# Antibody Fv variants against a fibronectin type-III domain of receptor-type tyrosine-protein phosphatase S

A tryptophan, its broad indole ring approached by both antibody chains, marks this site on a fibronectin type-III domain of human receptor-type tyrosine-protein phosphatase S. All structures and outcomes here are computed rather than measured, and real binding may differ.

Target sequence: SPKNFKVKMIMKTSVLLSWEFPDNYNSPTPYKIQYNGLTLDVDGRTTKKLITHLKPHTFYNFVLTNRGSSLGGLQQTVTAWTAFN

Starting Fv: VH: QVQLVQSGAEVKKPGSSVKVSCKASGGNFKYQPLSWVRQAPGQGLEYLGWIVANDDATKYNEKFKGRVTITADKSTSTAYMELSSLRSEDTAVYYCARPAKLYAQEPGDLDYWGQGTMVTVSS VL: DVVMTQSPLSLPVTLGQPASISCRSSQSLTGSDGYTPLYWFQQRPGQSPRRLIYKASNRDSGVPDRFSGSGSGTDFTLKISRVEAEDVGVYYCMQAVELILTFGQGTKLEIK

Folding the sequences together gives this model.
């Protein structure tokens, strides 16, 4: 599973998320990011994603997991308050 | 059914500390911001700060920053507010409050409130 | 800090008559697309606060339609079209532009 899931940048209507490849990375595994009740599929060869079309001044949780898993391995969660202005 | 149940009343001496608990049921304790607000007798509401239990993110009202610590225990779905170096003016009812929304909460989402905990500071 | 100032602080009202409570902020609360994080709470005697109005003019679920909120920028009003005995209590406005919230001083509504 990916490591060091974090919020890299917070804006008014978007959040840039980042992570690192696993230590024993040998093939791309698709990931998903869940937020606002939605699920976004993410290519396993990537280490960041800009999440757009968010409401300003609003709290979001972002959960990163392997795509095929309802429970998966370890889930990683980060949070953000989008900017007011 | 969402409920916030707080610990019982406390009587404390000046200079001591108090730790008030708030046990949440329903909702999603880990991911919903939880706020603390107090009310001195016959006075208005005063915001202390908030916590998100998942990553222990907190923000405190600067008037209390040196004296207020807000924590959470995810395993028991319980938040705590600790106020140190108590003074007589800290005598108040202390409330926890949280949003109803599971996602995309706004800072003003104080939808559910605990029953309040009276803290009396007297010599 | 955003300072919230209510008037009046004490509001005696005859049953069945209207009531109006004013709230002013030290800076504009109106942001993007008219988003206005101004809230009204009611606290009945011996009870925890209850949200009545969110985002200046939207009634919360279960709040009677005799309650209405209005205003923008720095000036806001809560109105009760016909006061009932159950409306006795203290009313607070609250700003949520910042992540540390601030309340007005409260307006005590009493039946005279």
């Amino acid at each position: 599973s990916p490591k060091n899931f974090k919020v890299k940048m917070i804006m008014k209507t978007s959040v840039l998320l980042s992570w690192e490849f696993p230590d024993n990375y040998n093939s791309p595994t698709p990931y998903k990011i869940q937020y606002n009740g939605l699920t976004l599929d993410v290519d396993g060869r990537t280490t960041k994603k800009l999440i757009t079309h968010l409401k300003p001044h609003t709290f979001y949780n972002f959960v990163l997991t392997n795509r095929g898993s309802s429970l998966g391995g370890l889930q990683q969660t980060v949070t953000a308050w989008t900017a007011f202005n | 059914q969402v409920q916030l149940v707080q610990s019982g009343a406390e009587v404390k001496k000046p200079g001591s500390s108090v730790k008030v608990s708030c046990k949440a049921s329903g909702g999603n304790f880990k991911y919903q911001p939880l706020s603390w607000v107090r009310q001195a007798p016959g006075q208005g509401l005063e915001y202390l700060g908030w916590i998100v239990a998942n990553d222990d993110a907190t923000k405190y009202n600067e008037k209390f920053k040196g004296r207020v610590t807000i924590t959470a225990d995810k395993s028991t779905s319980t938040a705590y507010m600790e106020l140190s170096s108590l003074r007589s003016e800290d005598t108040a009812v202390y409330y926890c409050a949280r949003p109803a929304k599971l996602y995309a909460q706004e800072p003003g989402d104080l939808d559910y409130w605990g029953q309040g905990t009276m803290v009396t500071v007297s010599s | 800090d955003v300072v919230m100032t209510q008037s009046p602080l004490s509001l005696p009202v005859t049953l069945g008559q209207p009531a109006s409570i004013s709230c002013r902020s030290s800076q504009s609360l109106t942001g993007s697309d008219g988003y206005t994080p101004l809230y009204w709470f009611q606290q009945r005697p011996g009870q925890s606060p209850r949200r009545l109005i969110y985002k200046a003019s939207n009634r919360d679920s279960g709040v009677p339609d005799r309650f209405s909120g209005s205003g923008s920028g720095t000036d806001f009003t809560l109105k009760i079209s016909r006061v009932e005995a159950e409306d006795v209590g203290v009313y607070y406005c609250m700003q949520a532009v910042e992540l540390i919230l601030t309340f007005g001083q409260g307006t005590k509504l009493e039946i005279k």

Numbering runs sequentially along each chain and follows no antibody scheme. Binder residues are labelled VH or VL, and unlabelled residues belong to the target.

In the starting model, Trp81 lies against VH Pro33, VH Trp50, VH Pro107 and VL Leu99. CDR-H3 pairs its backbone with the strand at Phe59, CDR-H2 reaches Thr77 and Thr79, and VL meets the loop residues Lys12, His57 and Phe84. Each variant is built on and compared with the incumbent, the best design so far.

## 1. VH P107L

The VH P107L variant is a poorer predicted binder than the start. In CDR-H3, VH Pro107 rests against His57 and Trp81, whereas with leucine the complex cannot be placed reliably. Proline is compact and restricts the backbone, so the swap may cost both the fit against these rings and the shape of the loop.

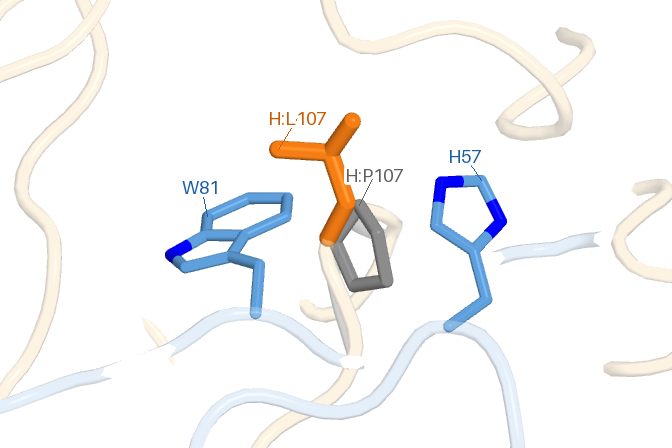
VH P107L beside His57 and Trp81, with the old side chain in gray, the new one in orange and target residues in blue. Here and below, any dashes link polar atoms that lie close in one sampled model; the text follows the consensus of the predictions, so the two can differ.

## 2. VH A104I

VH A104I ranks lower than the start. VH Ala104, also in CDR-H3, touches Tyr60 and makes a main-chain hydrogen bond with the backbone of Phe59. The isoleucine model is too uncertain to assign contacts, but a branched side chain plausibly lacks room where the backbones run so close.

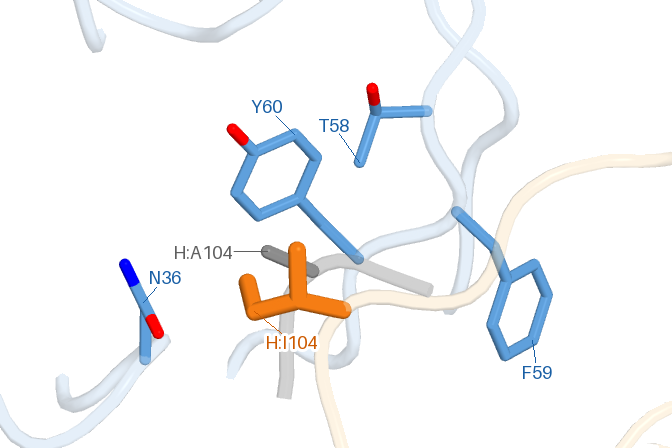
VH A104I with Asn36, Thr58, Phe59 and Tyr60.

## 3. VH P107D

Predicted affinity decreases with VH P107D, and the start remains the incumbent. No dependable arrangement replaces the proline's packing against His57 and Trp81. Aspartate would bring a charge to a largely nonpolar contact, but since leucine also loses, the proline's shape and rigidity probably matter more than hydrophobicity alone.

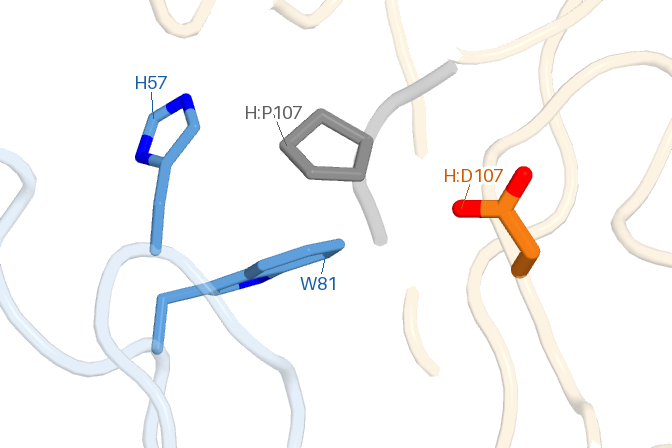
VH P107D laid onto the earlier design's pose, beside His57 and Trp81.

## 4. VH A57L

VH A57L scores above the start and becomes the incumbent. Alanine at this CDR-H2 position makes no consistent contact with the target, while the longer leucine just grazes Thr79. It may cover a little more surface at the rim, though so light a touch hardly explains the gain.

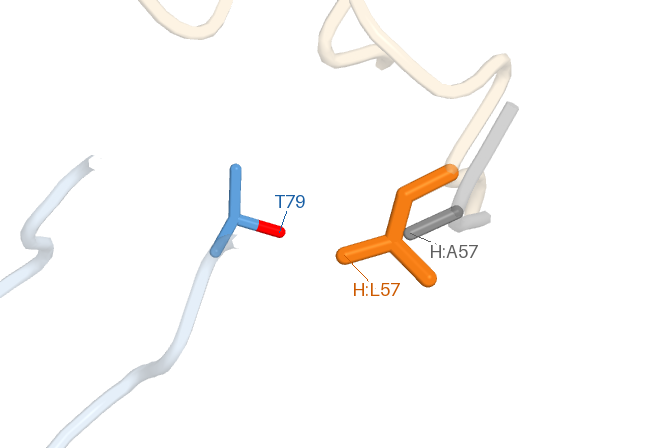
VH A57L near Thr79.

## 5. VH D55N

VH D55N is predicted to boost binding and is carried forward with VH A57L. This CDR-H2 residue hydrogen-bonds to Thr79 both before and after the swap. A threonine hydroxyl needs no charged partner, so a neutral amide may make the same bond at a lower cost in shedding water.

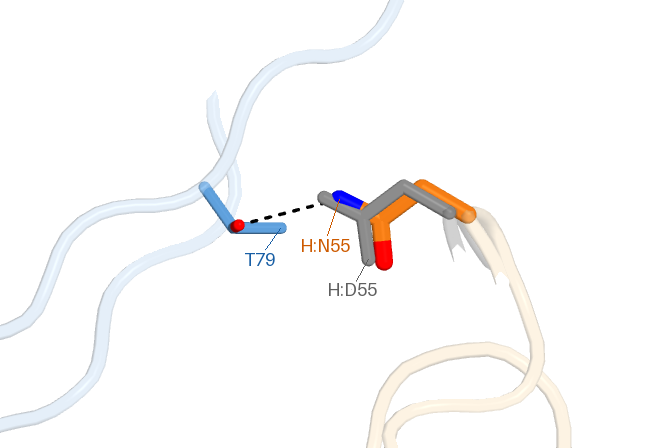
VH D55N beside Thr79.

## 6. VH N54V/N55D

VH N54V/N55D ranks about level with the incumbent and is not kept. VH Val54 lies against Thr77 as the asparagine did, and the restored VH Asp55 both bonds to Thr79 and presses against it. Elsewhere, the backbone hydrogen bond between VH Tyr31 and Asn61 disappears. Because aspartate was the poorer choice in the previous comparison, valine may be compensating for it, perhaps by suiting the threonine's methyl group.

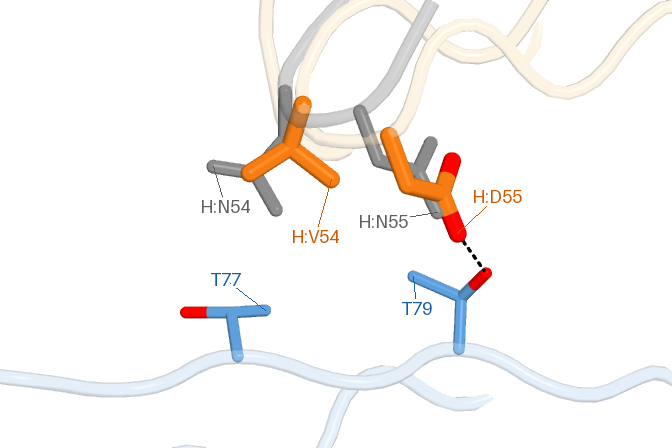
VH N54V/N55D with Thr77 and Thr79.

## 7. VH Q105I / VL D33Y

Together, VH Q105I / VL D33Y give a poorer predicted binder. In CDR-H3, isoleucine preserves the glutamine's backbone pairing and packing with Phe59. In CDR-L1, VL Asp33 had formed a salt bridge with Lys12, and the tyrosine finds no lasting partner. The missing charge pair is the visible difference, but neither swap is tested alone, so either could be responsible.

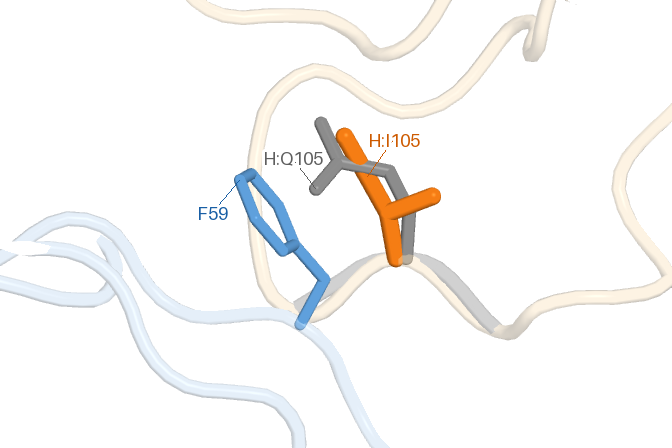
The VH Q105I swap beside Phe59.

## 8. VL D33T/L99N

VL D33T/L99N scores far below the incumbent. Beforehand, VL Asp33 pairs with Lys12 and VL Leu99 in CDR-L3 leans on Trp81; afterwards the model settles on no trustworthy complex. Threonine cannot supply the negative charge, and asparagine is a polar substitute for leucine against an indole. Both changes could hurt, and their shares cannot be separated.

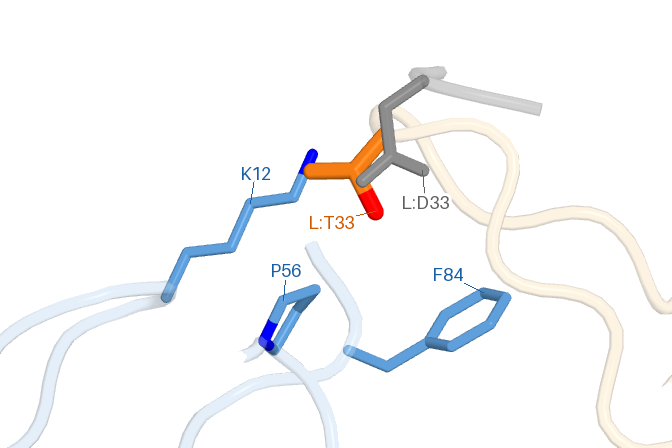
The VL D33T swap laid onto the earlier design's pose, with Lys12, Pro56 and Phe84.

## 9. VL V97R

Predicted affinity is essentially unchanged by VL V97R, so the incumbent keeps its valine. Both residues at this CDR-L3 position make a backbone hydrogen bond to His57 and contact Phe84. The bond needs no particular side chain, and arginine's aliphatic stem can apparently stand in for valine against the ring.

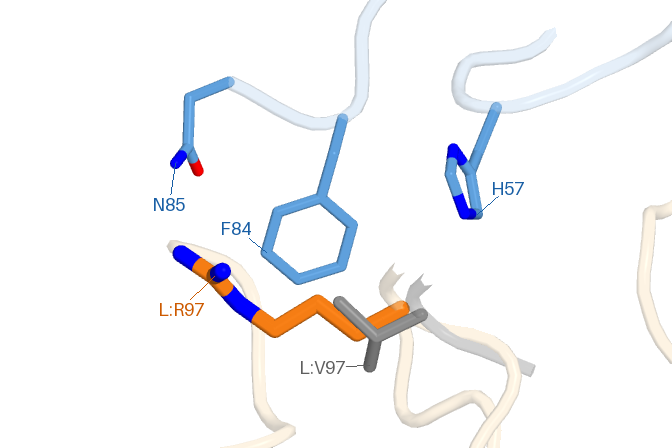
VL V97R with His57, Phe84 and Asn85.

## 10. VH A104V

VH A104V is predicted to diminish binding sharply. The alanine's close approach to Phe59 and Tyr60 gives way to a complex with no well-defined placement. Valine, like isoleucine, branches right next to the backbone, which strengthens the inference that this spot has little room beyond a methyl group.

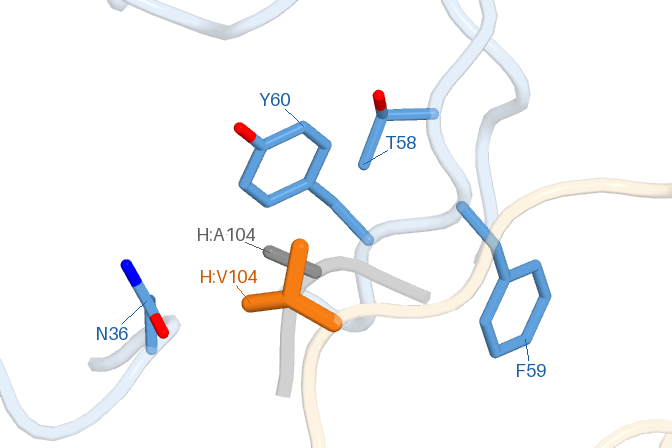
VH A104V among Asn36, Thr58, Phe59 and Tyr60.

## 11. VH Y103Q

With VH Y103Q, the design ranks much lower. VH Tyr103 in CDR-H3 lies across the loop formed by Asn36 and Gly37. Glutamine hydrogen-bonds to the backbone of both but packs only against Asn36. Glycine leaves the main chain open to a flat ring, and new polar bonds, which must compete with water, seem a poor trade for that cover.

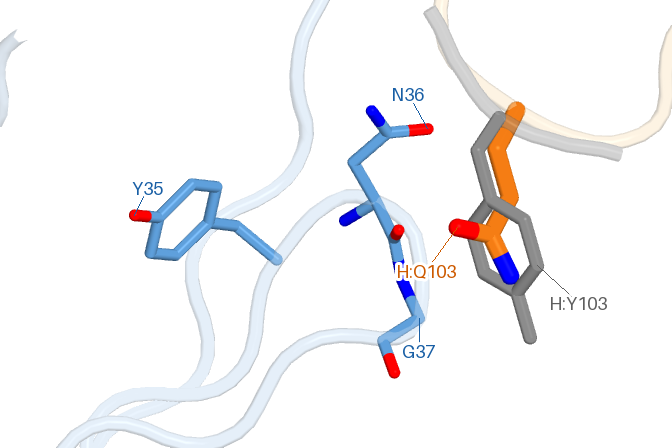
VH Y103Q with the target's Tyr35, Asn36 and Gly37.

## 12. VL V97M

The VL V97M variant scores below the incumbent. Methionine retains the backbone bond to His57 and the contact with Phe84. Across the interface, VH Asn54 gains a hydrogen bond to Thr77 and VH Leu57 settles against Thr79. These contacts do not account for the drop.

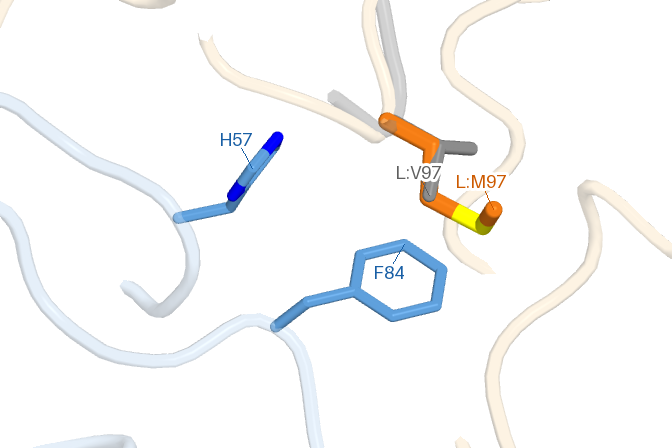
VL V97M beside His57 and Phe84.

## 13. VH E106S

Predicted affinity decreases steeply with VH E106S. VH Glu106 only brushes His57, Thr58 and Trp81, and serine still brushes His57 and Trp81, a change too small to explain the loss. The glutamate may help hold CDR-H3 in shape or balance nearby positive charge.

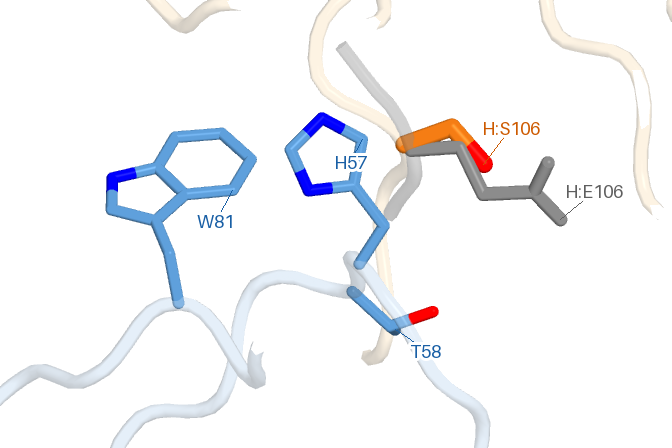
VH E106S with His57, Thr58 and Trp81.

## 14. VL G31S/V97R

VL G31S/V97R is a better predicted binder, and both swaps join the incumbent. In CDR-L1, VL Gly31 scarcely reaches Phe84, whereas serine sits against it. VL Arg97 keeps the valine's backbone bond to His57 and its contact with Phe84. Since VL V97R alone made no clear difference, the gain probably comes from the serine, by itself or together with the arginine, enclosing the ring more fully.

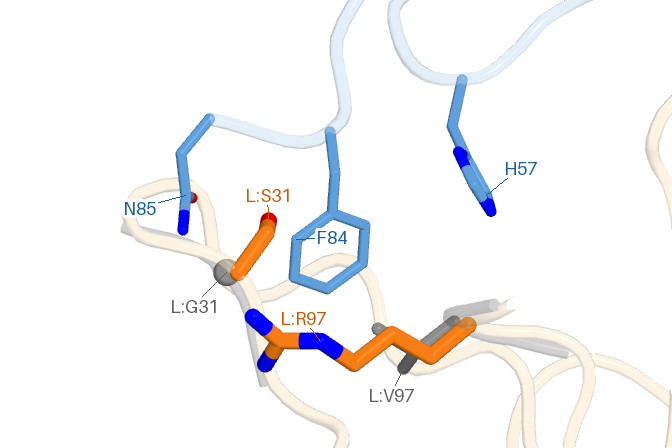
VL G31S/V97R with His57, Phe84 and Asn85.

## 15. VH Y103I

VH Y103I ranks far lower than the new incumbent. Isoleucine keeps the tyrosine's contact with Asn36 but misses Gly37, and a backbone hydrogen bond between VL Ser32 and Asn85 is also lost. With both a polar and an aliphatic replacement faring badly, this target loop appears to favor a broad aromatic face.

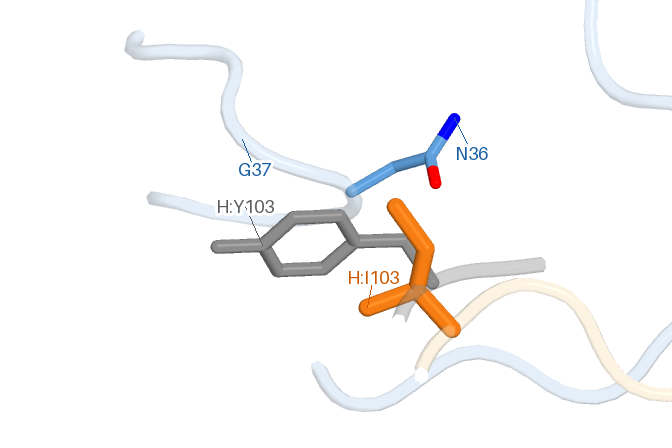
VH Y103I beside Asn36 and Gly37.

## 16. VH P33W

The VH P33W swap is predicted to diminish binding. Proline and tryptophan at this CDR-H1 position both meet Phe59 and Trp81, so the contacts alone give no reason. The much larger indole may fit awkwardly against these aromatics, or the loop may miss the proline's stiffness.

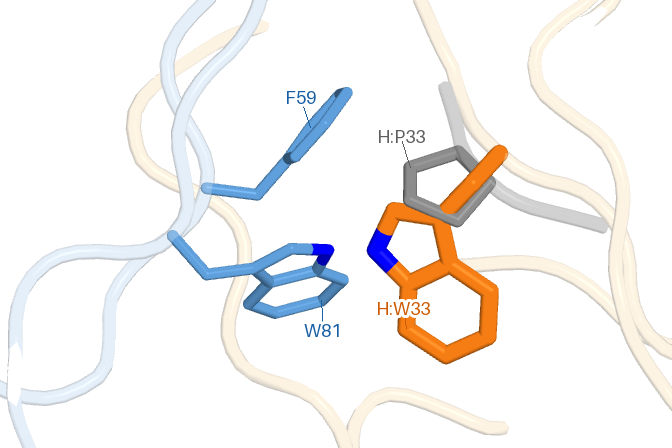
VH P33W with Phe59 and Trp81.

## 17. VH A104G

VH A104G makes a much poorer predicted binder. In the incumbent the alanine rests on Tyr60; glycine loses that contact and only skims Asn36, Thr58 and Phe59. VH Lys101 also no longer sits close to the like-charged Lys55, but any relief is evidently outweighed. Taken with the valine and isoleucine variants, this suggests that a methyl group fills a small space which glycine leaves empty, perhaps while also loosening the loop.

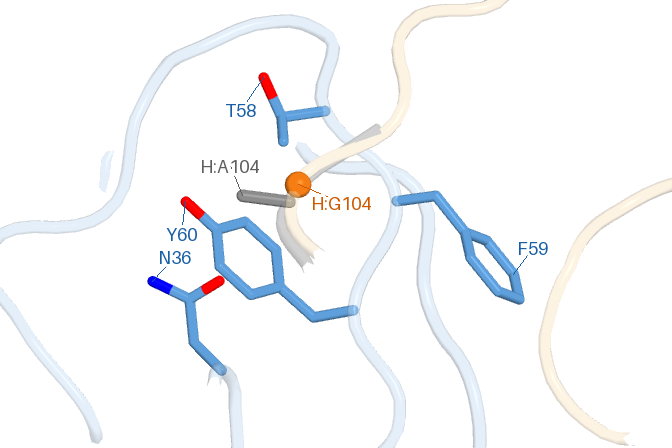
VH A104G with Asn36, Thr58, Phe59 and Tyr60.

## 18. VL R97T

VL R97T scores below the incumbent, so arginine stays. Threonine maintains the backbone bond to His57 and the packing against Phe84, leaving the loss unexplained by contacts. Its hydroxyl may suit the phenyl ring less well, although the methionine variant shows that being nonpolar is not sufficient here.

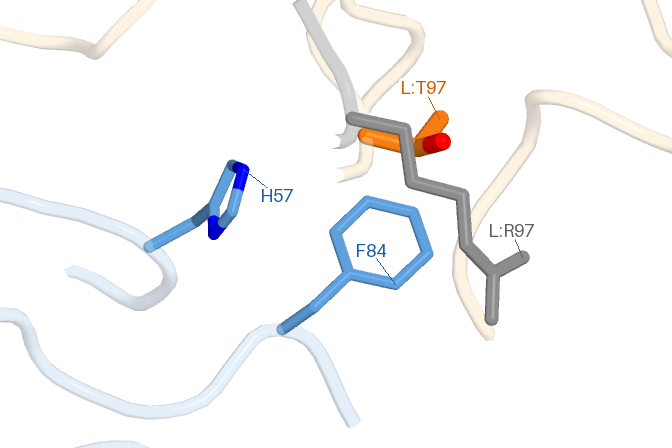
VL R97T beside His57 and Phe84.

## The resulting design

The best design is variant 14, which carries VH D55N/A57L and VL G31S/V97R. It ranks far higher than the start, and its interface is predicted with moderate confidence.

Final Fv: VH: QVQLVQSGAEVKKPGSSVKVSCKASGGNFKYQPLSWVRQAPGQGLEYLGWIVANNDLTKYNEKFKGRVTITADKSTSTAYMELSSLRSEDTAVYYCARPAKLYAQEPGDLDYWGQGTMVTVSS VL: DVVMTQSPLSLPVTLGQPASISCRSSQSLTSSDGYTPLYWFQQRPGQSPRRLIYKASNRDSGVPDRFSGSGSGTDFTLKISRVEAEDVGVYYCMQARELILTFGQGTKLEIK

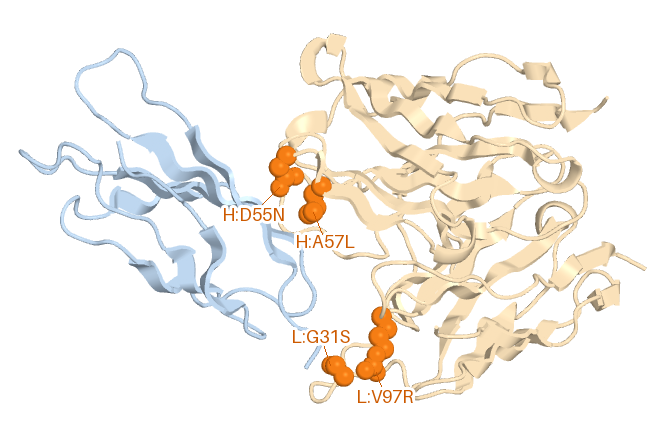
The whole final complex, with the target in pale blue, the binder in pale orange and the side chains that differ from the start as orange spheres.

## What this target wants from a binder

The predictions favor a closely fitted CDR-H3: an aromatic ring at VH 103 over Asn36 and Gly37, alanine at VH 104 against Tyr60, backbone pairing from VH 105 to Phe59, and proline at VH 107 against His57 and Trp81. They also favor keeping VH Glu106 despite its faint contacts. VH Pro33, VH Trp50 and VL Leu99 complete the nonpolar surround of Trp81, though of these only the proline is tested alone.

Around this core, the models prefer neutral asparagine at VH 55 and leucine at VH 57 near Thr79, and serine at VL 31 together with arginine at VL 97 around Phe84. An acid at VL 33 opposite Lys12 looks worth retaining, on the evidence of paired swaps only.

The predictions disfavor branching or glycine at VH 104, loss of the ring at VH 103, replacement of VH Pro33 or VH Pro107, and methionine or threonine at VL 97. Added hydrogen bonds do not by themselves raise predicted affinity. What the predictions favor is an intact core with modest adjustments at its edges.